# Editing a minibinder against a plasmid stabilization system protein

The target is a plasmid stabilization system protein from Pirellulales, possibly a single domain of it.

Target sequence: MAKVVWSEEALDWMQLIDSYLGEVSPQAAVRTLEGILQQVEMLGDHPRIGGRLPKWDPREVRSKLYGKYQIIYEVDADDGVRVLAVIHGAMDIRRMRF

Starting binder sequence: MKKDREKLYELIKELISELREYQFFKERKGSKKGSKKAKKTKKKVLRLIKKIYNEINISDISEQLKEIIKEFVEAVLKKFGFSEEEVEFVELQ

In silico complex, binder last:
């Protein structure tokens, strides 16, 4: 299994999701947190399962869908995974910087 | 089993909420009330960290997922200004 690390921006997104959902449905916030963490585990096992985002080439940046969310992550030379963001599917990733 | 797993994620959510409160009061330490609240919130955060690691140890989840969760919690704590020594100290308790 490859190493997984979290960027500060990804942590910001996780906090926003938790804050928003937690106010509306604490149970939904818990399930979403659990689901996202389980998806990140899958990325550690299969780093290239998400579709490549060529905009950041030569950096290998990929996107994996999870429900209404996109997990944006980078694969390094040792197949390690760095989670860059967890965004709502309707948001425009073209404006993001990693 | 399911209830134990749900408990772990509930504690992590509570930790995130307490860290946001800690940051809020930490940024307002110019008042006596703000400084006192920041200290109280920090103590609650430290207790939550211990509870989370205990729950990870008893949870029916893969060892890989345990590592992912630990890395996430540690990264969140570092983001909010907790030193590696503070995090490691609680982990060893």
């Amino acid at each position: 299994m490859a190493k997984v690390v979290w960027s500060e921006e990804a942590l910001d997104w996780m906090q926003l999701i938790d804050s928003y959902l937690g106010e509306v449905s604490p149970q939904a916030a818990v399930r979403t947190l659990e689901g996202i963490l389980q998806q990140v585990e899958m990325l550690g096992d299969h780093p290239r399962i998400g579709g490549r985002l060529p905009k950041w080439d030569p950096r290998e940046v990929r996107s994996k869908l999870y429900g209404k969310y996109q997990i944006i992550y980078e694969v390094d030379a040792d197949d390690g995974v760095r989670v860059l963001a967890v965004i709502h599917g309707a948001m425009d990733i073209r404006r993001m910087r990693f | 089993m399911k209830k134990d797993r749900e408990k772990l994620y509930e504690l992590i959510k509570e930790l995130i909420s307490e860290l946001r409160e800690y940051q809020f009061f930490k940024e307002r330490k110019g008042s006596k009330k703000g400084s006192k609240k920041a200290k109280k919130t920090k103590k609650k955060v430290l207790r939550l960290i211990k509870k989370i690691y205990n729950e990870i140890n008893i949870s029916d989840i893969s060892e890989q997922l345990k590592e992912i969760i630990k890395e996430f919690v540690e990264a969140v704590l570092k983001k909010f200004g907790f030193s590696e020594e503070e995090v490691e100290f609680v982990e060893l308790q």

All structures and binding outcomes here come from computational prediction rather than measurement.

## Mutant 1

Problem. The edits are L65F and K79R, in the binder's third helix. L65 packs against target Q38 and E41 and makes a backbone hydrogen bond to E41. Binder K79 forms salt bridges with target E8 and D12 and touches L11. May I ask whether these edits are bad news for predicted binding?

Solution. Yes, they are bad news, and the starting design remains the incumbent, the best design so far. No reliable bound structure emerges. Arginine preserves the positive charge, so the bulkier phenylalanine may be the trouble, though neither edit is tested alone.

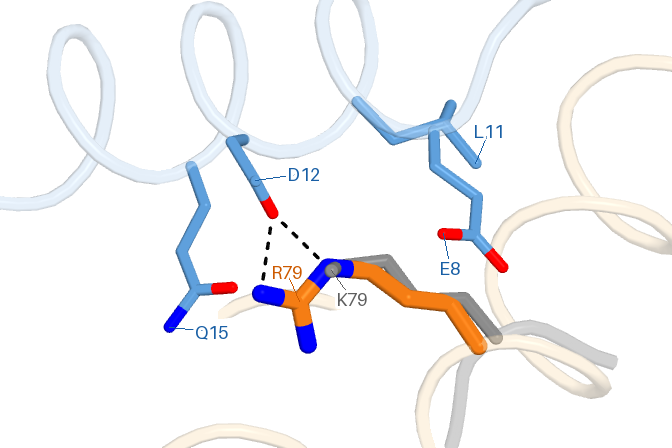
K79R beside target E8, L11, D12 and Q15, with the old side chain gray, the new one orange and target residues blue. In every panel, a dashed line is a polar contact in that particular model; the description keeps to bonds found in a majority of the models.

## Mutant 2

Problem. Binder Q64 rests against target M1 and E41, and its neighbor L65 against target Q38 and E41. Do Q64S and L65I undermine what the incumbent does well?

Solution. Yes, predicted binding falls sharply, and the binder's placement becomes uncertain. Isoleucine matches leucine in size but branches nearer the backbone, which could disturb the fit against target E41. The shorter serine may also contribute.

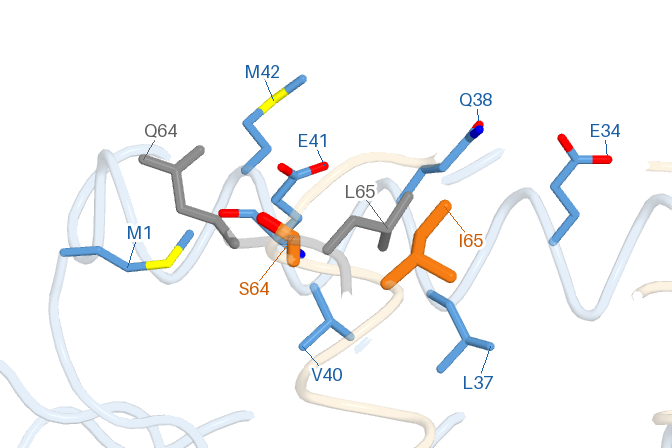
L65I and Q64S overlaid on the earlier design's pose, near target M1, Q38 and E41.

## Mutant 3

Problem. The edits are I68E and K79M. In the binder's third helix, I68 packs against target V4, V40 and E41, while K79 pairs with target E8 and D12. Is my colleague right that this mutant is predicted to bind more poorly than the incumbent?

Solution. Yes, by a wide margin, and no dependable pose is found. Methionine gives up the salt bridges, but the likelier cost is placing a negative glutamate among the target's valines and beside its acidic E41.

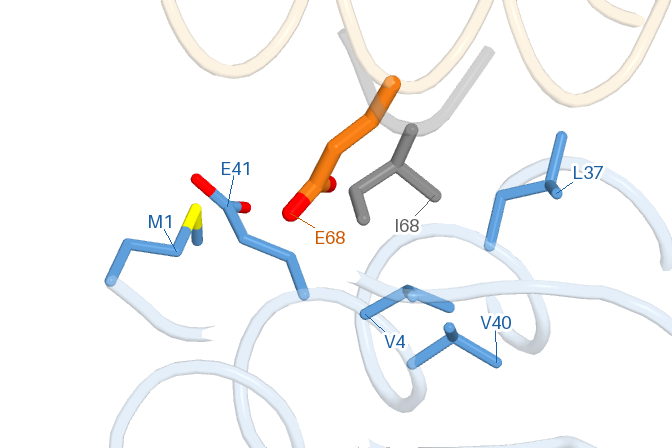
I68E superimposed on the earlier design's pose, with target V4, V40 and E41.

## Mutant 4

Problem. Binder F72, in the third helix, sits against a hydrophobic patch formed by target W6, L11, M14, L33 and L37. Which direction does predicted binding move with F72L?

Solution. Steeply downward, with no settled binding position. This lone edit keeps the side chain nonpolar, so hydrophobicity is evidently not enough. The broad phenyl ring probably fills space that leucine leaves empty.

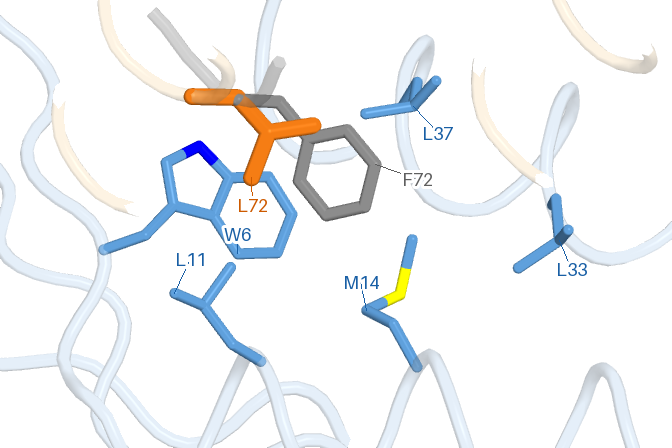
F72L among target W6, L11, M14, L33 and L37.

## Mutant 5

Problem. Y9, in the binder's first helix, lies against target L33, E34 and L37. Binder S62, in a loop, hydrogen-bonds to target E41. Would Y9N with S62N be bad news for binding?

Solution. Yes, the prediction is much worse and leaves the complex ill-defined. A small, polar asparagine probably cannot cover the target's leucines as tyrosine does. The loop edit could also upset the hydrogen bond.

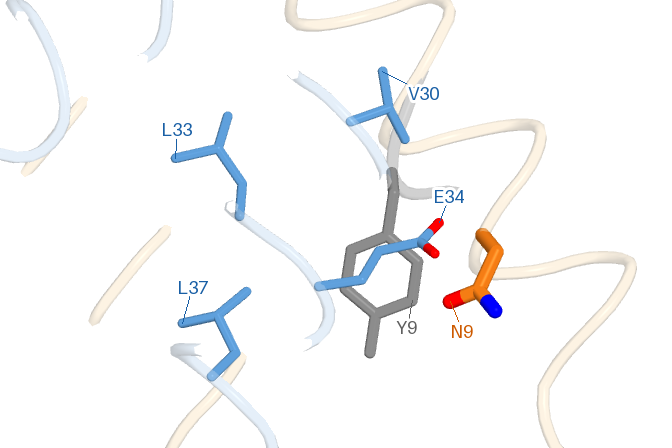
Y9N next to target V30, L33, E34 and L37.

## Mutant 6

Problem. Binder I12, in the first helix, touches target L33, and binder I68 meets target V4, V40 and E41. Do I12S and I68N weaken the incumbent's hold on the target?

Solution. Yes, modelled binding is far poorer, with no trustworthy arrangement of the chains. Both edits put polar groups against largely nonpolar surface, where they would likely shed water without finding good hydrogen-bond partners.

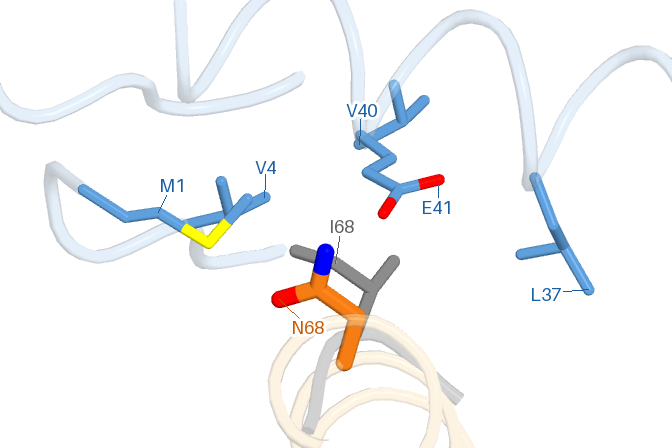
I68N laid onto the earlier design's pose, beside target V4, L37, V40 and E41.

## Mutant 7

Problem. The edits are R20T and S62T. R20, in the binder's first helix, only grazes target Q15 and S19, while binder S62 hydrogen-bonds to target E41. My colleague expects weaker binding than the incumbent's. Does the prediction agree?

Solution. No, it is predicted to bind more strongly and becomes the incumbent. Binder T20 hydrogen-bonds to target Q15, and binder T62 keeps the bond to E41. Binder K13 gains a salt bridge with target D18 and packing against P26 and V30, while binder Y9 and L65 lose touch with target L33 and Q38, respectively. Threonine may hold a hydroxyl in place with little flexibility, but neither edit can be credited separately.

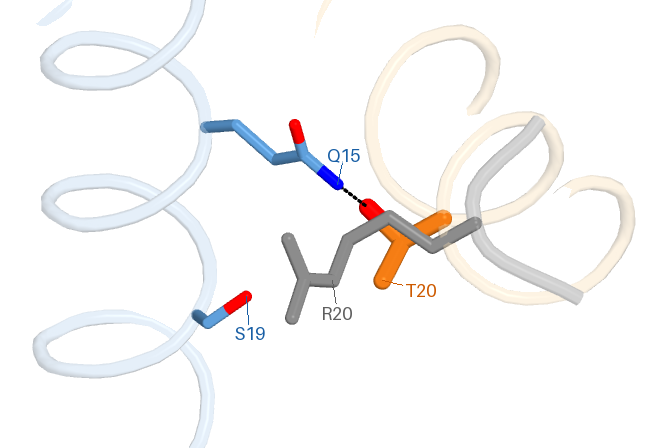
R20T alongside target Q15 and S19.

## Mutant 8

Problem. In the binder's first helix, R5 brushes target Q38, E6 brushes target V30, and Y9 packs against target E34 and L37. Which way does predicted binding go with R5Y, E6W and Y9M?

Solution. Far downward, without a convincing pose, so the edits are dropped. Flexible methionine may be a poor substitute for tyrosine's flat ring, and the new aromatic side chains may crowd the interface's edge.

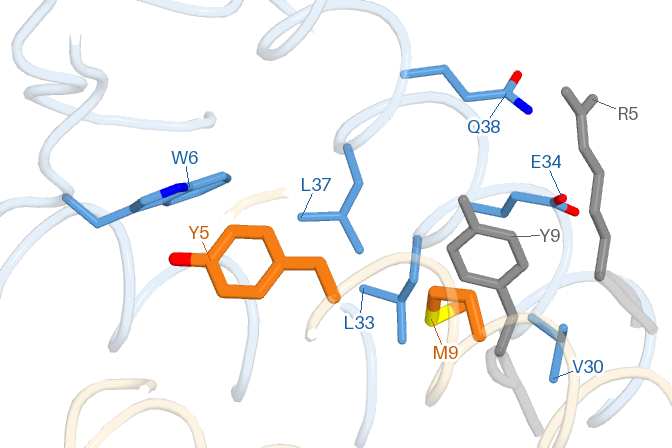
Y9M and R5Y near target L33, E34, L37 and Q38.

## Mutant 9

Problem. The edits are K13E, I68T and F72W. Binder K13 pairs with target D18 and packs against P26, A29 and V30. Binder I68 contacts target V4, V40 and E41, and binder F72 contacts target W6, L11, M14 and L37. Is this combination bad news for binding?

Solution. Yes, very bad news in the prediction, which cannot place the binder reliably. Each edit is suspect: glutamate could repel target D18, threonine brings polarity to a greasy spot, and tryptophan may overfill the phenylalanine's site.

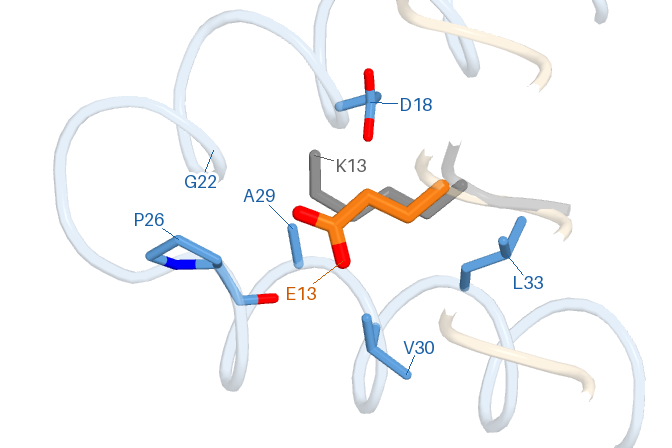
K13E overlaid on the earlier design's pose, with target D18, P26, A29 and V30.

## Mutant 10

Problem. From the binder's first helix, K13 forms a salt bridge with target D18 and lies along P26, A29 and V30. Does K13R undermine what the incumbent achieves?

Solution. No, it builds on it: predicted binding improves, and K13R is carried forward. Arginine keeps all those contacts except P26. Binder Y9 regains target L33, and binder L65 regains target Q38. Meanwhile, binder E10 and I16 lose their packing on target V30 and L33, respectively, and binder S17 loses a hydrogen bond to target D18. Arginine's broad charged group may engage the aspartate better, although these mixed changes do not fully explain the gain.

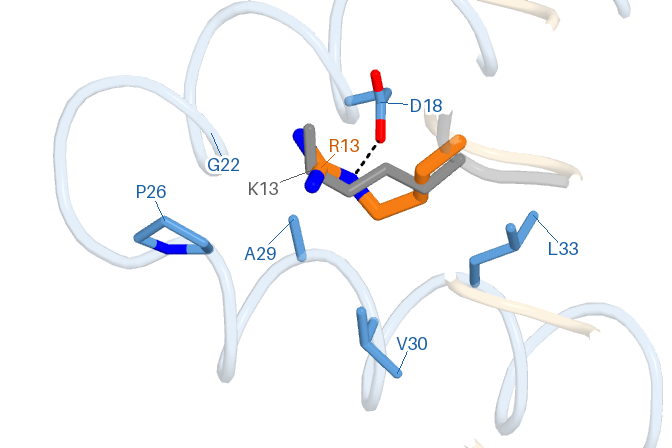
K13R beside target D18, P26, A29 and V30.

## Mutant 11

Problem. Binder Y9 covers target L33, E34 and L37, and binder F72 meets the same leucines along with W6, L11 and M14. Is it true, as my colleague thinks, that Y9L with F72L lowers predicted binding?

Solution. Yes, greatly, and no clear complex is obtained. F72L was already damaging alone and could account for this result, so little is learned about Y9L.

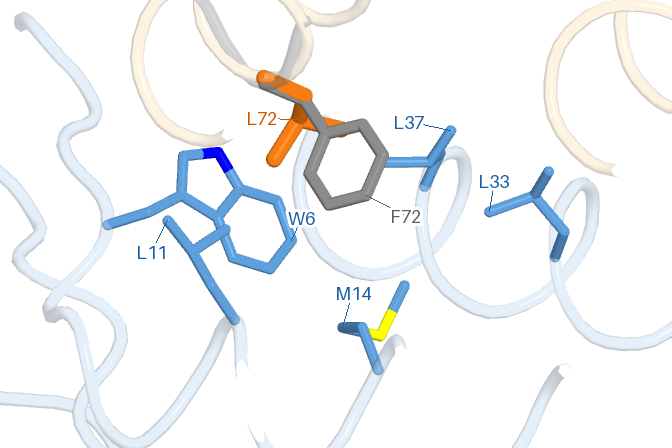
F72L superimposed on the earlier design's pose, among target W6, L11, M14, L33 and L37.

## Mutant 12

Problem. Binder R13 pairs with target D18, while binder F72 occupies the hydrophobic patch around target W6 and M14. Where do R13N and F72A take predicted binding?

Solution. A long way down, with the pose left unresolved. Asparagine cannot form the salt bridge, and alanine probably leaves an even larger gap than leucine at binder position 72.

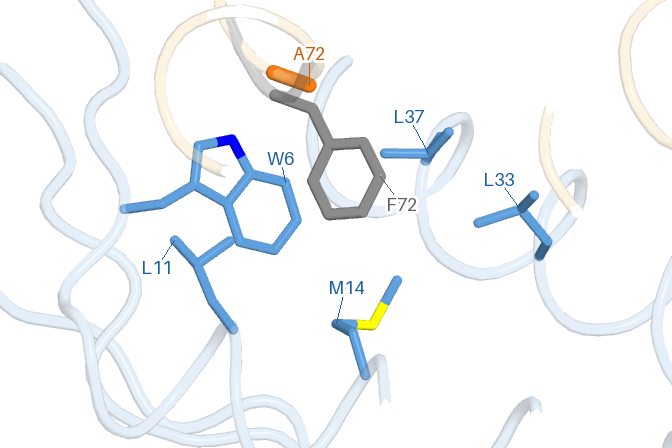
F72A laid onto the earlier design's pose, facing target W6, L11, M14, L33 and L37.

## Mutant 13

Problem. A75, in the binder's third helix, packs against target L11. If I may ask, is A75K bad news for binding?

Solution. Yes, this single edit makes the prediction much worse, and the binder has no well-defined position. Alanine probably lets the helix sit close to the target, where a long, charged lysine has neither room nor a suitable partner.

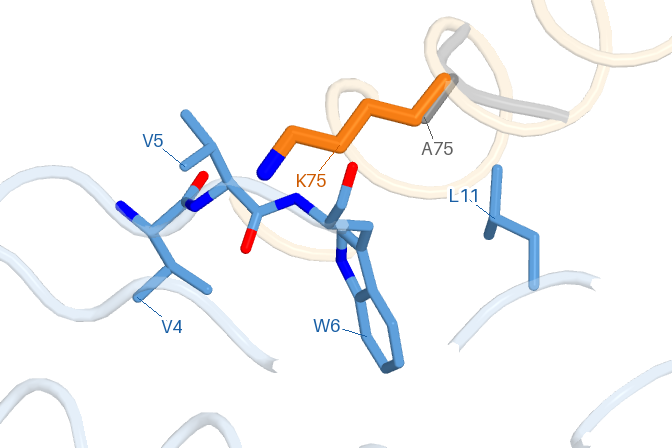
A75K near target V4, V5, W6 and L11.

## Mutant 14

Problem. The edits are T20R, E71S and A75K. Binder T20 hydrogen-bonds to target Q15, binder E71 skims the target strand at V4, V5 and W6, and binder A75 touches target L11. Do these edits erode the incumbent's strengths?

Solution. Yes, expected binding drops severely, and no credible pose appears. A75K did as much by itself, so the other edits cannot be judged here.

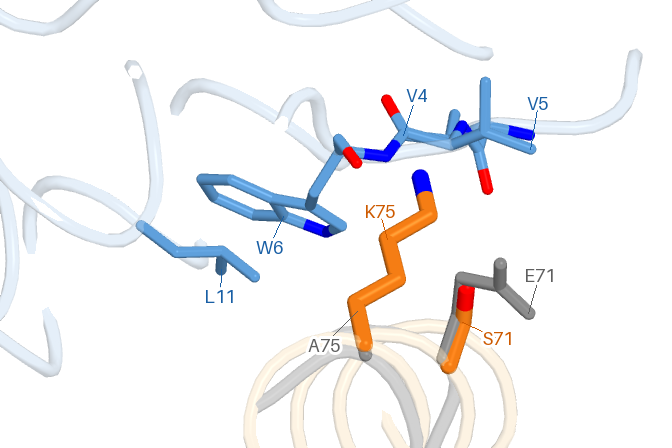
A75K and E71S overlaid on the earlier design's pose, by target V4, V5, W6 and L11.

## Mutant 15

Problem. Binder E10 lightly touches target V30. Binder I16 packs against target Q15, which binder F80 just reaches. My colleague thinks E10D, I16T and F80L together will weaken binding. What is your opinion?

Solution. The prediction supports your colleague, with a large decline and an uncertain pose. These modest contacts hardly explain it. The smaller side chains at binder positions 16 and 80 might loosen the packing between the binder's own helices.

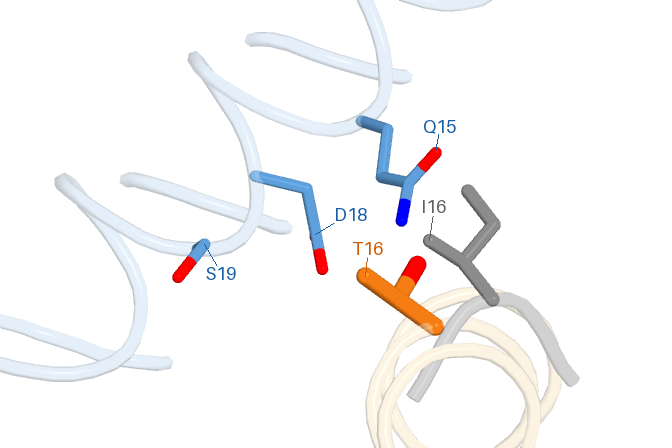
I16T superimposed on the earlier design's pose, beside target Q15, D18 and S19.

## Mutant 16

Problem. The edits are T20R, Q64G and I68V. Binder T20 hydrogen-bonds to target Q15. Binder Q64 touches target M1 and E41 and hydrogen-bonds to D45, while binder I68 packs against target M1, V4, V40 and E41. Which direction does predicted binding move?

Solution. Upward, and the new incumbent carries all three edits. Binder R20 and G64 make only glancing contacts, giving up those hydrogen bonds. Binder V68 trades target V4 for L37, and binder L65 gains a backbone hydrogen bond to target E41. Smaller side chains may let the third helix settle more snugly, with valine preserving the nonpolar contact, though no edit is isolated. The threonine at binder position 20 is evidently dispensable here.

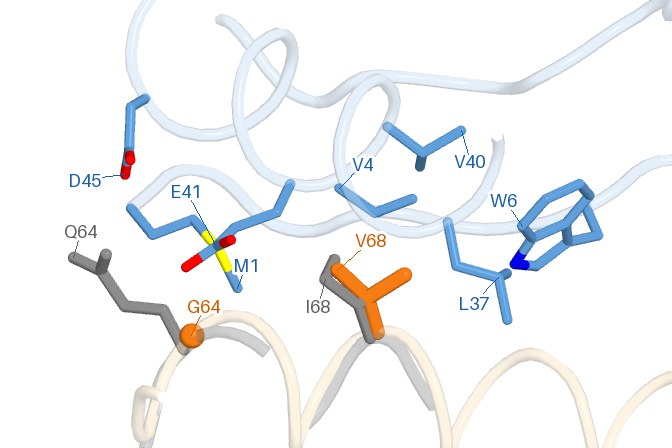
I68V and Q64G near target M1, V4, L37, V40, E41 and D45.

## Mutant 17

Problem. Binder I61, in a loop, has no consistent target contact. Binder L65 rests on target L37, Q38 and E41, and binder A75 on target L11. Are I61V, L65M and A75K bad news for binding?

Solution. Yes, predicted binding is much weaker, and the docking is unreliable. A75K is again the leading suspect. Every replacement of binder L65 has also fared poorly, but always in company with other edits.

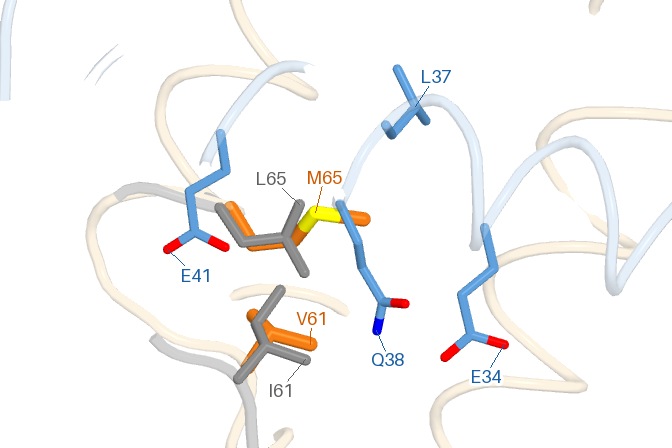
L65M and I61V laid onto the earlier design's pose, with target L37, Q38 and E41.

## Mutant 18

Problem. T41, in the binder's second helix, makes no lasting contact with the target. Binder K79 packs against target E8 and L11, forms a salt bridge with D12 and hydrogen-bonds to Q15. Do T41S and K79V undermine the incumbent?

Solution. No, the mutant keeps pace in predicted binding, though the incumbent stays. Binder S41 likewise lacks steady contact, and binder V79 only brushes target E8 and L11. The lost polar bonds may be worth little because water competes for them at the interface's rim.

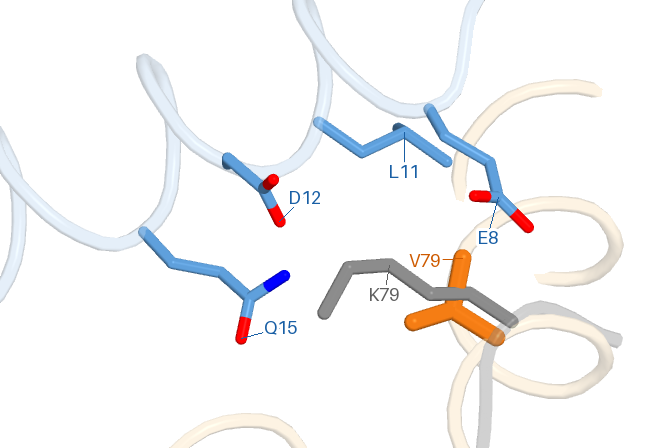
K79V beside target E8, L11, D12 and Q15.

## What the target wants

The best design overall is mutant 16, which differs from the start by K13R, S62T, Q64G and I68V. It is predicted to bind far better than the start, with a confidently modelled interface.

Final binder sequence: MKKDREKLYELIRELISELREYQFFKERKGSKKGSKKAKKTKKKVLRLIKKIYNEINISDITEGLKEVIKEFVEAVLKKFGFSEEEVEFVELQ

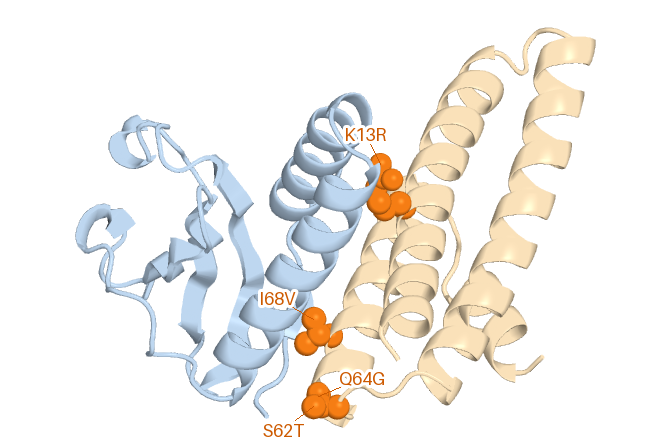
The whole final complex, with the target pale blue, the binder pale orange and side chains that differ from the start as orange spheres.

The predictions favor a closely fitted hydrophobic center. Single edits give the clearest support to binder F72, against target W6, L11, M14, L33 and L37, and to the small binder A75, against target L11. Combined edits suggest keeping a compact nonpolar residue at binder position 68, leucine at 65, tyrosine at 9, and isoleucine at 12 and 16.

Around that center, the predictions favor a positive charge at binder position 13, preferably arginine, facing target D18. The best design also has a hydroxyl at binder position 62 for target E41 and a salt bridge from binder R5 to target E34. Side-chain bonds from binder positions 20, 64 and 79 appear optional.

The edits to avoid, on these predictions, are shrinking the binder's ring at 72, putting a long charged side chain at 75, and introducing polar groups at 68.